Interviewer: A tyrosine with an exposed backbone marks this site on bacterial D,D-heptose 1,7-bisphosphate phosphatase, on a strand beside an alanine-rich helix.

The target is: MPRAVFLDRDGVLIEDKHYLRHPDQVALLPGVPAGLERLLQAGFLPVVVSNQSGVGRGYFTEAEVDAVHARLQALLAARGIPLAHFYYCPHAPAKTPDEPGCACRKPAPGLILAAVSELGICLSDSYMIGDKRSDVGLGRAVGIPAILVTTGHGATELQRPGPTPDHVAADLDAAARWIVAREKARIRS

The starting minibinder is: MSEEERERLEAEIIKRAEALLVIIEEALKNRRKPGRVSVITPELLEIIVREVLEEIRKILERLKQ

Predicted structure:
Amino acid sequence: MPRAVFLDRDGVLIEDKHYLRHPDQVALLPGVPAGLERLLQAGFLPVVVSNQSGVGRGYFTEAEVDAVHARLQALLAARGIPLAHFYYCPHAPAKTPDEPGCACRKPAPGLILAAVSELGICLSDSYMIGDKRSDVGLGRAVGIPAILVTTGHGATELQRPGPTPDHVAADLDAAARWIVAREKARIRS
Amino acid sequence: MSEEERERLEAEIIKRAEALLVIIEEALKNRRKPGRVSVITPELLEIIVREVLEEIRKILERLKQ
């Protein structure tokens, strides 16, 4: 059964741009190809889980989200790195405290649970990487270690209250190095 | 070119071919969207395939020299 690294998209894989909607806006962050290659070589399946509230807010469509993901896939595959699994929540956040939120908007676990069911993932051997406290909260909600990267919103998020990450890393490659080291320590123990 | 460089270029072709195979296999699967799984349409797959094949062609040209 594959073990996964669940990844936020914006601020982890690509530059975070406010309501990014066009493939031309996609730019890989430094360290992303190296980090993904390291995770793949260690036997992890990369799986993207993102909140895309611009869909529910009417700022862009699901087709535009798909085109952005295809551009990201093209950039990575051109470098020999497969990224094939993208899950996202299209819903706007609840407008008032009285309204129930959706089951899939992070930190709610719906995106990870869907990926686990569909891809046959061993969740207990998996990790979460994100740049926001909601990503750390998602890891907590499903019982997996969560790494906060300081790319994107991560440095600002550390100054705010919220769930404590299991590790703080400078970028995706640093997070990948920590995961690999942690796995080696677990096997020896 | 050196034997080490030739081996490196061949490995770069293999990596790109393997990445394409993973993406094409996922694109050909008939899946529903239980939490909004992204769809790779035929038009989007064409873009990915063309970009990766262009990179493979560049490497092949270097190997022919």

How do they meet?

Designer: The binder's two helices lie against that helix and the loop after it, while its own loop pairs with the backbone of target Phe86 and Tyr88. All structures here are predictions, and every binding outcome is inferred from them without measurement.

Interviewer: What does arginine in place of Ile23, in the binder's first helix, do?

Designer: Predicted binding is much weaker. Ile23 only grazes target Gln73, Ala77 and Leu83, yet the mutant has no reliable pose. A long, charged side chain probably fits poorly there.

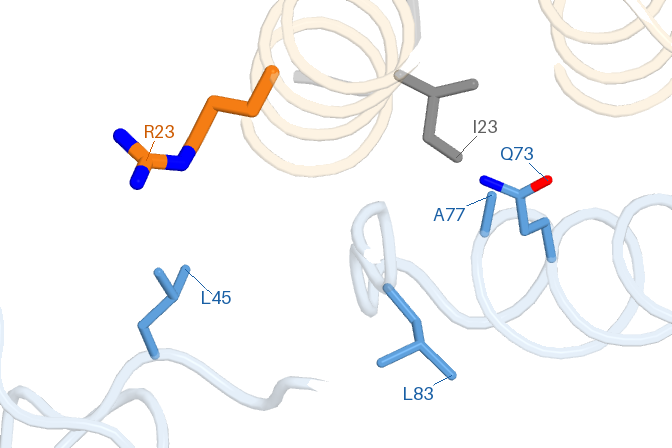
Arginine in place of Ile23, overlaid on the earlier pose near target Gln73, Ala77 and Leu83, with the old side chain gray, the new orange and the target blue. In every panel, a dashed line is a polar contact in that particular model; the description keeps to bonds found in a majority of the models.

Interviewer: And threonine in place of Arg31, in the loop?

Designer: The score is essentially unchanged. Neither residue holds a lasting contact with the target, and Arg31 stays.

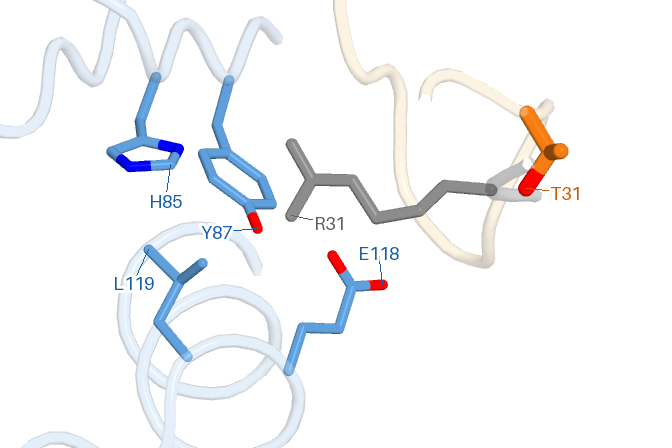
Threonine in place of Arg31, with target His85, Tyr87 and Glu118.

Interviewer: Suppose we combine histidine in place of Lys15, threonine in place of Ala19 and valine in place of Leu44.

Designer: The predicted effect is strongly negative, with no dependable pose. Originally, Lys15 forms a salt bridge with target Glu37, Ala19 nestles against target Ala77 and Gly80 through Pro82, and Leu44, in the second helix, covers target Asp66, Ala67 and Ala70. Any of the mutations could be responsible.

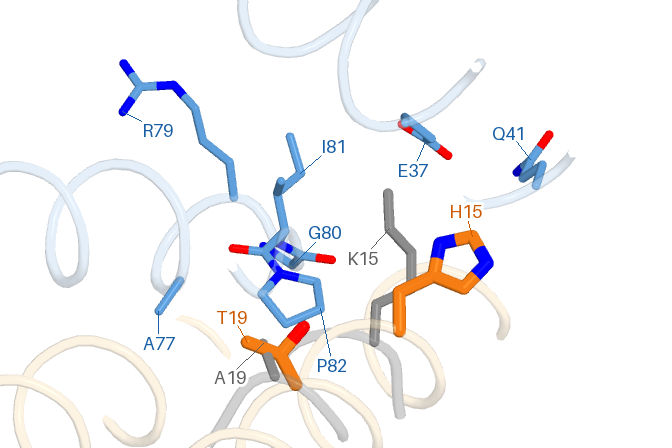
Histidine in place of Lys15 and threonine in place of Ala19, with target Glu37, Gly80 and Pro82.

Interviewer: How about histidine in place of the loop's Ile40?

Designer: It scores below the starting design. A glancing contact with target Gln73 becomes a hydrogen bond, so the contacts don't explain the drop.

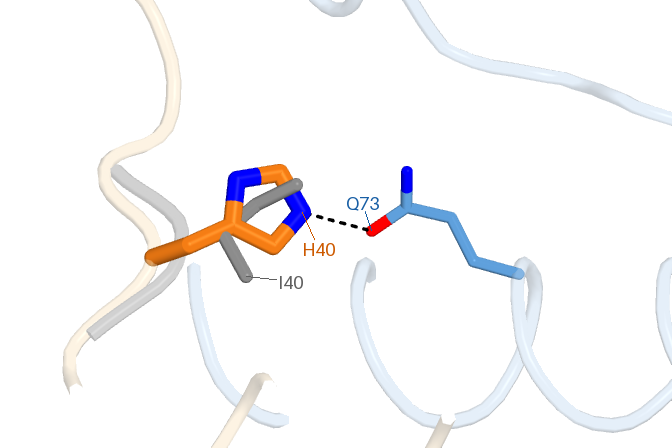
Histidine in place of Ile40, with target Gln73.

Interviewer: Methionine in place of Lys15, with lysine in place of Ala19?

Designer: That mutant is far inferior by the score and cannot be placed with confidence. Methionine can't make the salt bridge, and lysine may crowd alanine's snug spot. The two effects can't be separated.

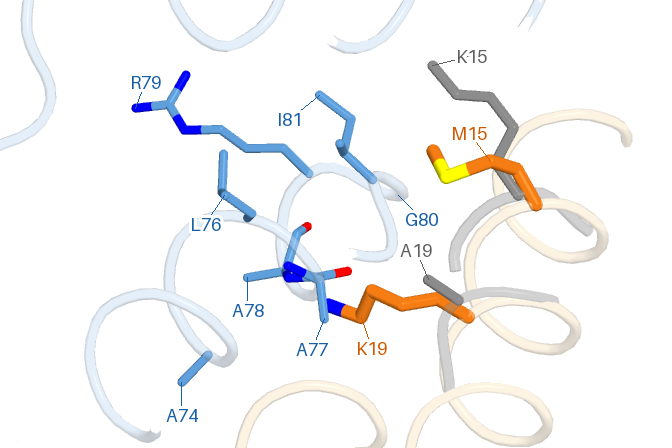
Methionine in place of Lys15 and lysine in place of Ala19, overlaid on the earlier pose near target Ala77 and Gly80.

Interviewer: What happens with alanine in place of Leu44?

Designer: Predicted binding is weaker. Of leucine's three target partners, alanine just brushes Ala70, and binder Ile48 loses that residue too. A methyl group seems too short to cover this patch.

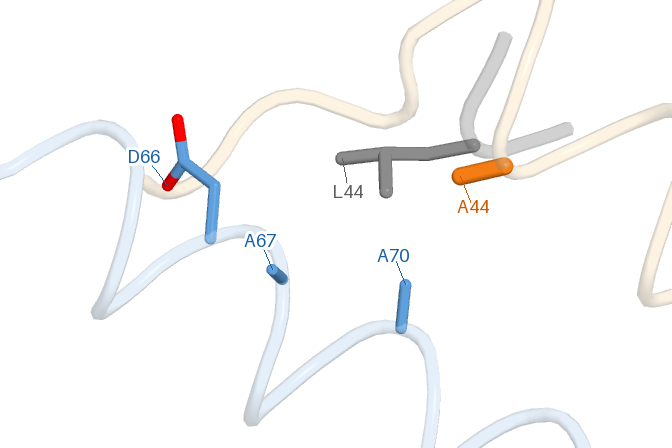
Alanine in place of Leu44, with target Asp66, Ala67 and Ala70.

Interviewer: And tryptophan in place of Arg36, in the loop?

Designer: It scores above the start and becomes the best design so far. The backbone hydrogen bond to target Tyr88 survives. Arginine's salt bridge to target Glu62 goes, and the ring settles against target Cys104, Gly110 and Ala114. Burying nonpolar surface plausibly outweighs an exposed charge pair.

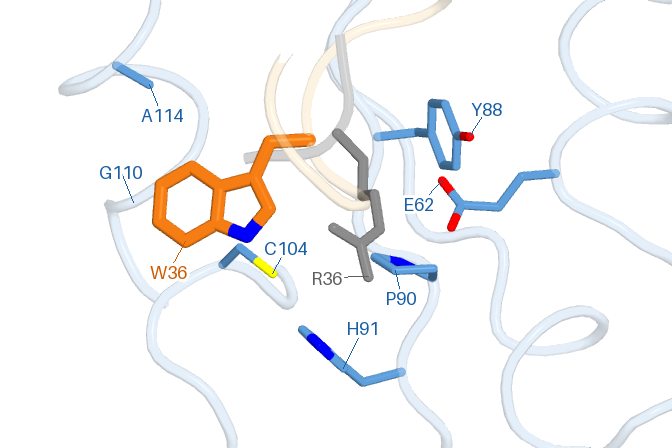
Tryptophan in place of Arg36, with target Glu62, Tyr88, Cys104 and Gly110.

Interviewer: Keeping Trp36, what about isoleucine in place of Leu44?

Designer: Predicted binding is far weaker, so leucine stays. Isoleucine retains target Ala70 but loses Asp66 and Ala67. Branching next to the backbone may shorten its reach and suit the helix poorly. The earlier valine shares that shape.

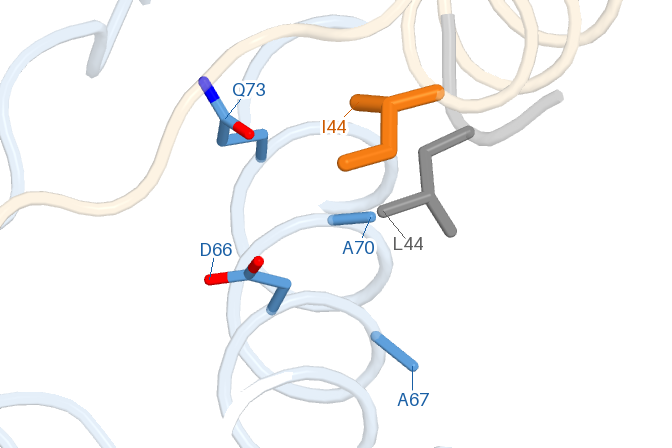
Isoleucine in place of Leu44, with target Asp66, Ala67 and Ala70.

Interviewer: Aspartate in place of the loop's Ser38, plus alanine in place of Glu51 in the second helix?

Designer: The pair is inferior by the score. Serine hydrogen-bonds to target Asp66 and His69; aspartate keeps the His69 bond but brings negative charge close to Asp66. Alanine gives up a salt bridge with target Arg71. Either could hurt.

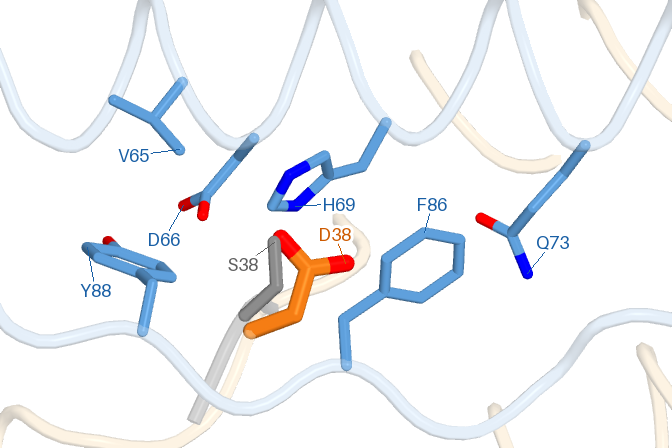
Aspartate in place of Ser38, with target Asp66, His69 and Phe86.

Interviewer: What of leucine in place of Ile23, proline in place of Gly35 and histidine in place of Leu44?

Designer: The predicted effect is positive, and all three carry forward. Leu23 rests on target Pro82 and Ala84, while His44 covers target Asp66 and Ala70. Pro35 loses glycine's backbone bond to target Glu62 but may stiffen the loop, where Trp36 shifts toward target Pro90 and His91. No single mutation can take the credit.

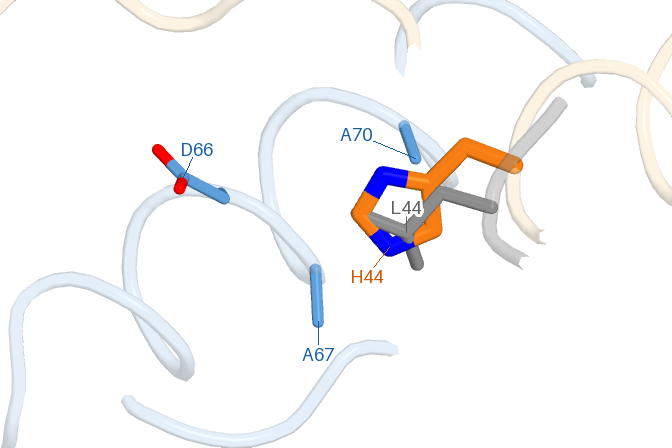
Histidine in place of Leu44, with target Asp66, Ala67 and Ala70.

Interviewer: Now aspartate in place of Leu23, valine in place of Glu26 and lysine in place of Glu55, all in helices?

Designer: This falls far below the best design so far in score. Asp23 trades leucine's nonpolar contacts for a hydrogen bond to target Gln73. Val26 still meets target His85, and Lys55 target Ala78. Given the arginine result, I suspect charge at position 23, though it isn't isolated here.

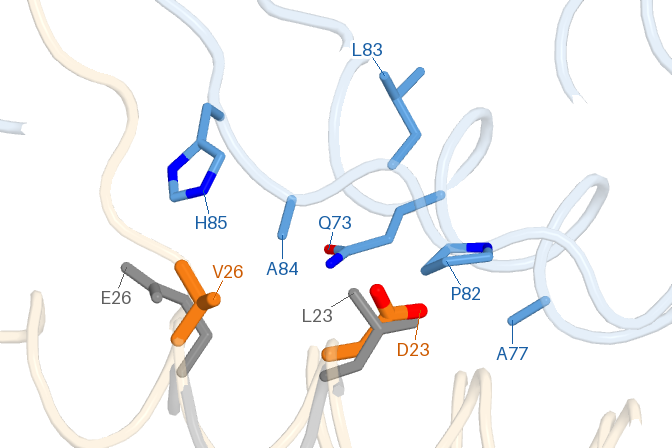
Aspartate in place of Leu23 and valine in place of Glu26, with target Gln73, Ala84 and His85.

Interviewer: Tyrosine in place of Asn30, in the loop?

Designer: Predicted binding is stronger, and we keep it. Asparagine has no stable partner, whereas the longer tyrosine hydrogen-bonds to target Glu118. Binder Lys33 also engages target Glu62 and Tyr88, so the loop as a whole may sit better.

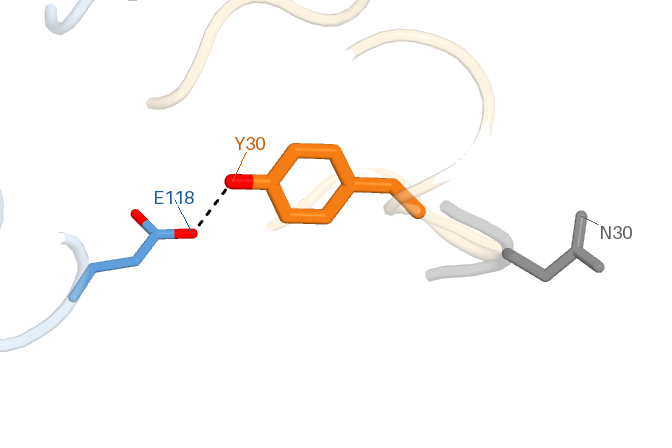
Tyrosine in place of Asn30, with target Glu118 and the old binder overlaid on the new pose.

Interviewer: How do methionine in place of Ile47 and glutamate in place of Leu60 fare in the second helix?

Designer: Together they are superior by the score, and both stay. Flexible Met47 reaches target Ala70 and Ala74, where isoleucine had no consistent contact. Position 60 is off the interface either way. Methionine is the likelier contributor, but it never appears alone.

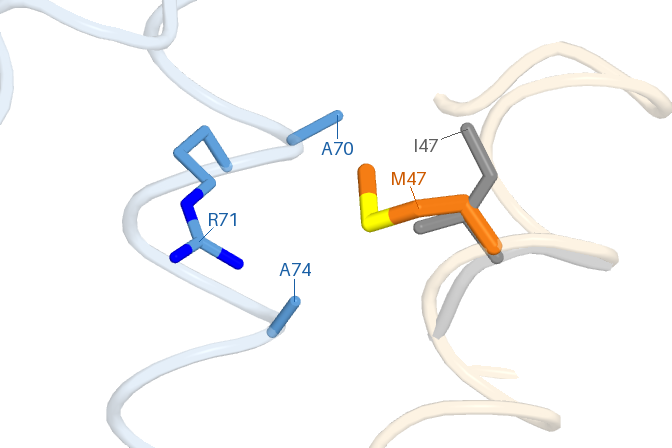
Methionine in place of Ile47, with target Ala70, Arg71 and Ala74.

Interviewer: And leucine in place of Val52, in the same helix?

Designer: The predicted effect is negative. Both touch target Ala77, but binder Arg16, Ala19 and Met47 each lose a contact with the target helix. The extra bulk may prop the surfaces apart.

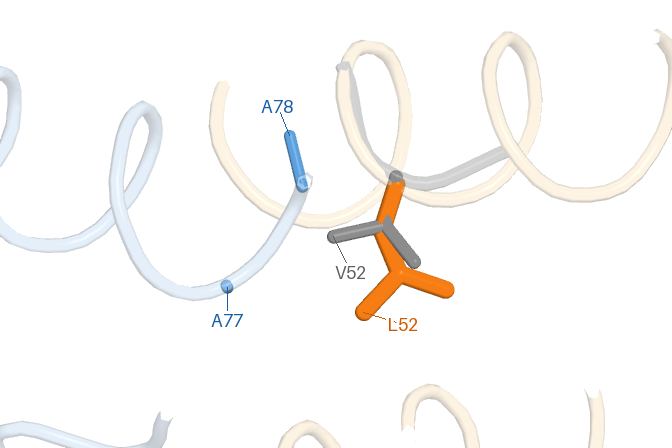
Leucine in place of Val52, with target Ala77 and Ala78.

Interviewer: What about tryptophan in place of Glu26, with threonine in place of Lys33?

Designer: Predicted binding is weaker. Trp26 exchanges a hydrogen bond to target His85 for one to the backbone of target Ala84. Thr33 loses all of lysine's contacts, including a salt bridge with target Asp66, and binder Trp36 slips off target Pro90 and His91. Losing the lysine may matter most, but the mutations come together.

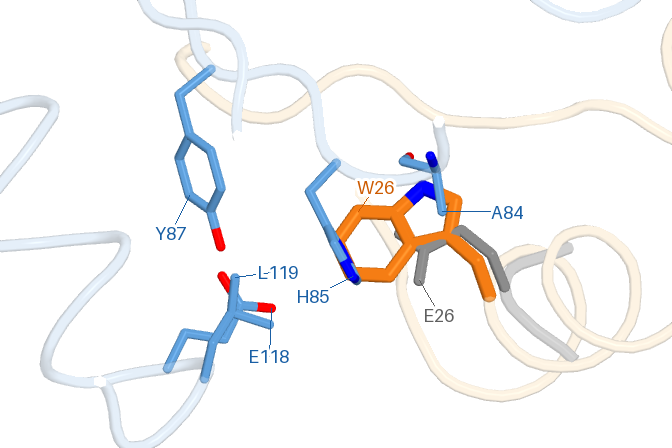
Tryptophan in place of Glu26, with target Ala84 and His85.

Interviewer: Which design comes out best overall?

Designer: The one carrying Leu23, Tyr30, Pro35, Trp36, His44, Met47 and Glu60. It scores far above the start, with a confidently predicted interface.

Its sequence is: MSEEERERLEAEIIKRAEALLVLIEEALKYRRKPPWVSVITPEHLEMIVREVLEEIRKIEERLKQ

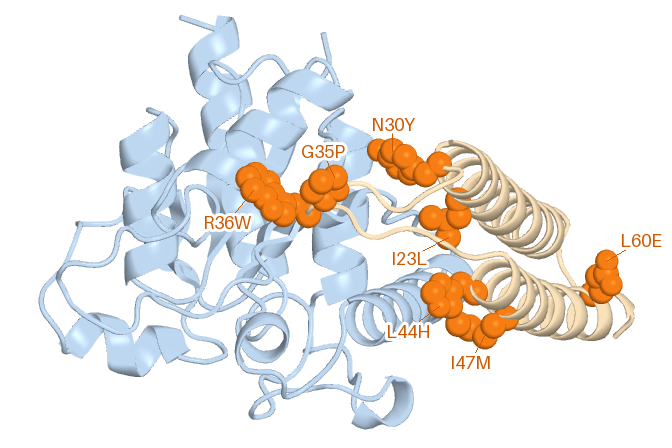
The final complex, with the target pale blue, the binder pale orange and the changed side chains as orange spheres.

Interviewer: So what does this target want from a binder?

Designer: The predictions favor a loop whose residues 36 and 38 pair with the backbone of target Tyr88 and Phe86, with a large aromatic at 36 and a tyrosine at 30 reaching target Glu118. Against the target's alanine-rich helix, they favor side chains with reach, leucine or histidine at 44 and probably methionine at 47, but compact valine at 52.

From grouped mutations, they more tentatively favor keeping binder Ala19 small, position 23 nonpolar, Ser38 neutral, and the salt bridges from binder Lys15, Lys33 and Glu51 to target Glu37, Asp66 and Arg71. They argue against charge at 23, alanine or isoleucine at 44, and extra bulk at 52. And as histidine at 40 shows, a new hydrogen bond alone doesn't ensure stronger predicted binding.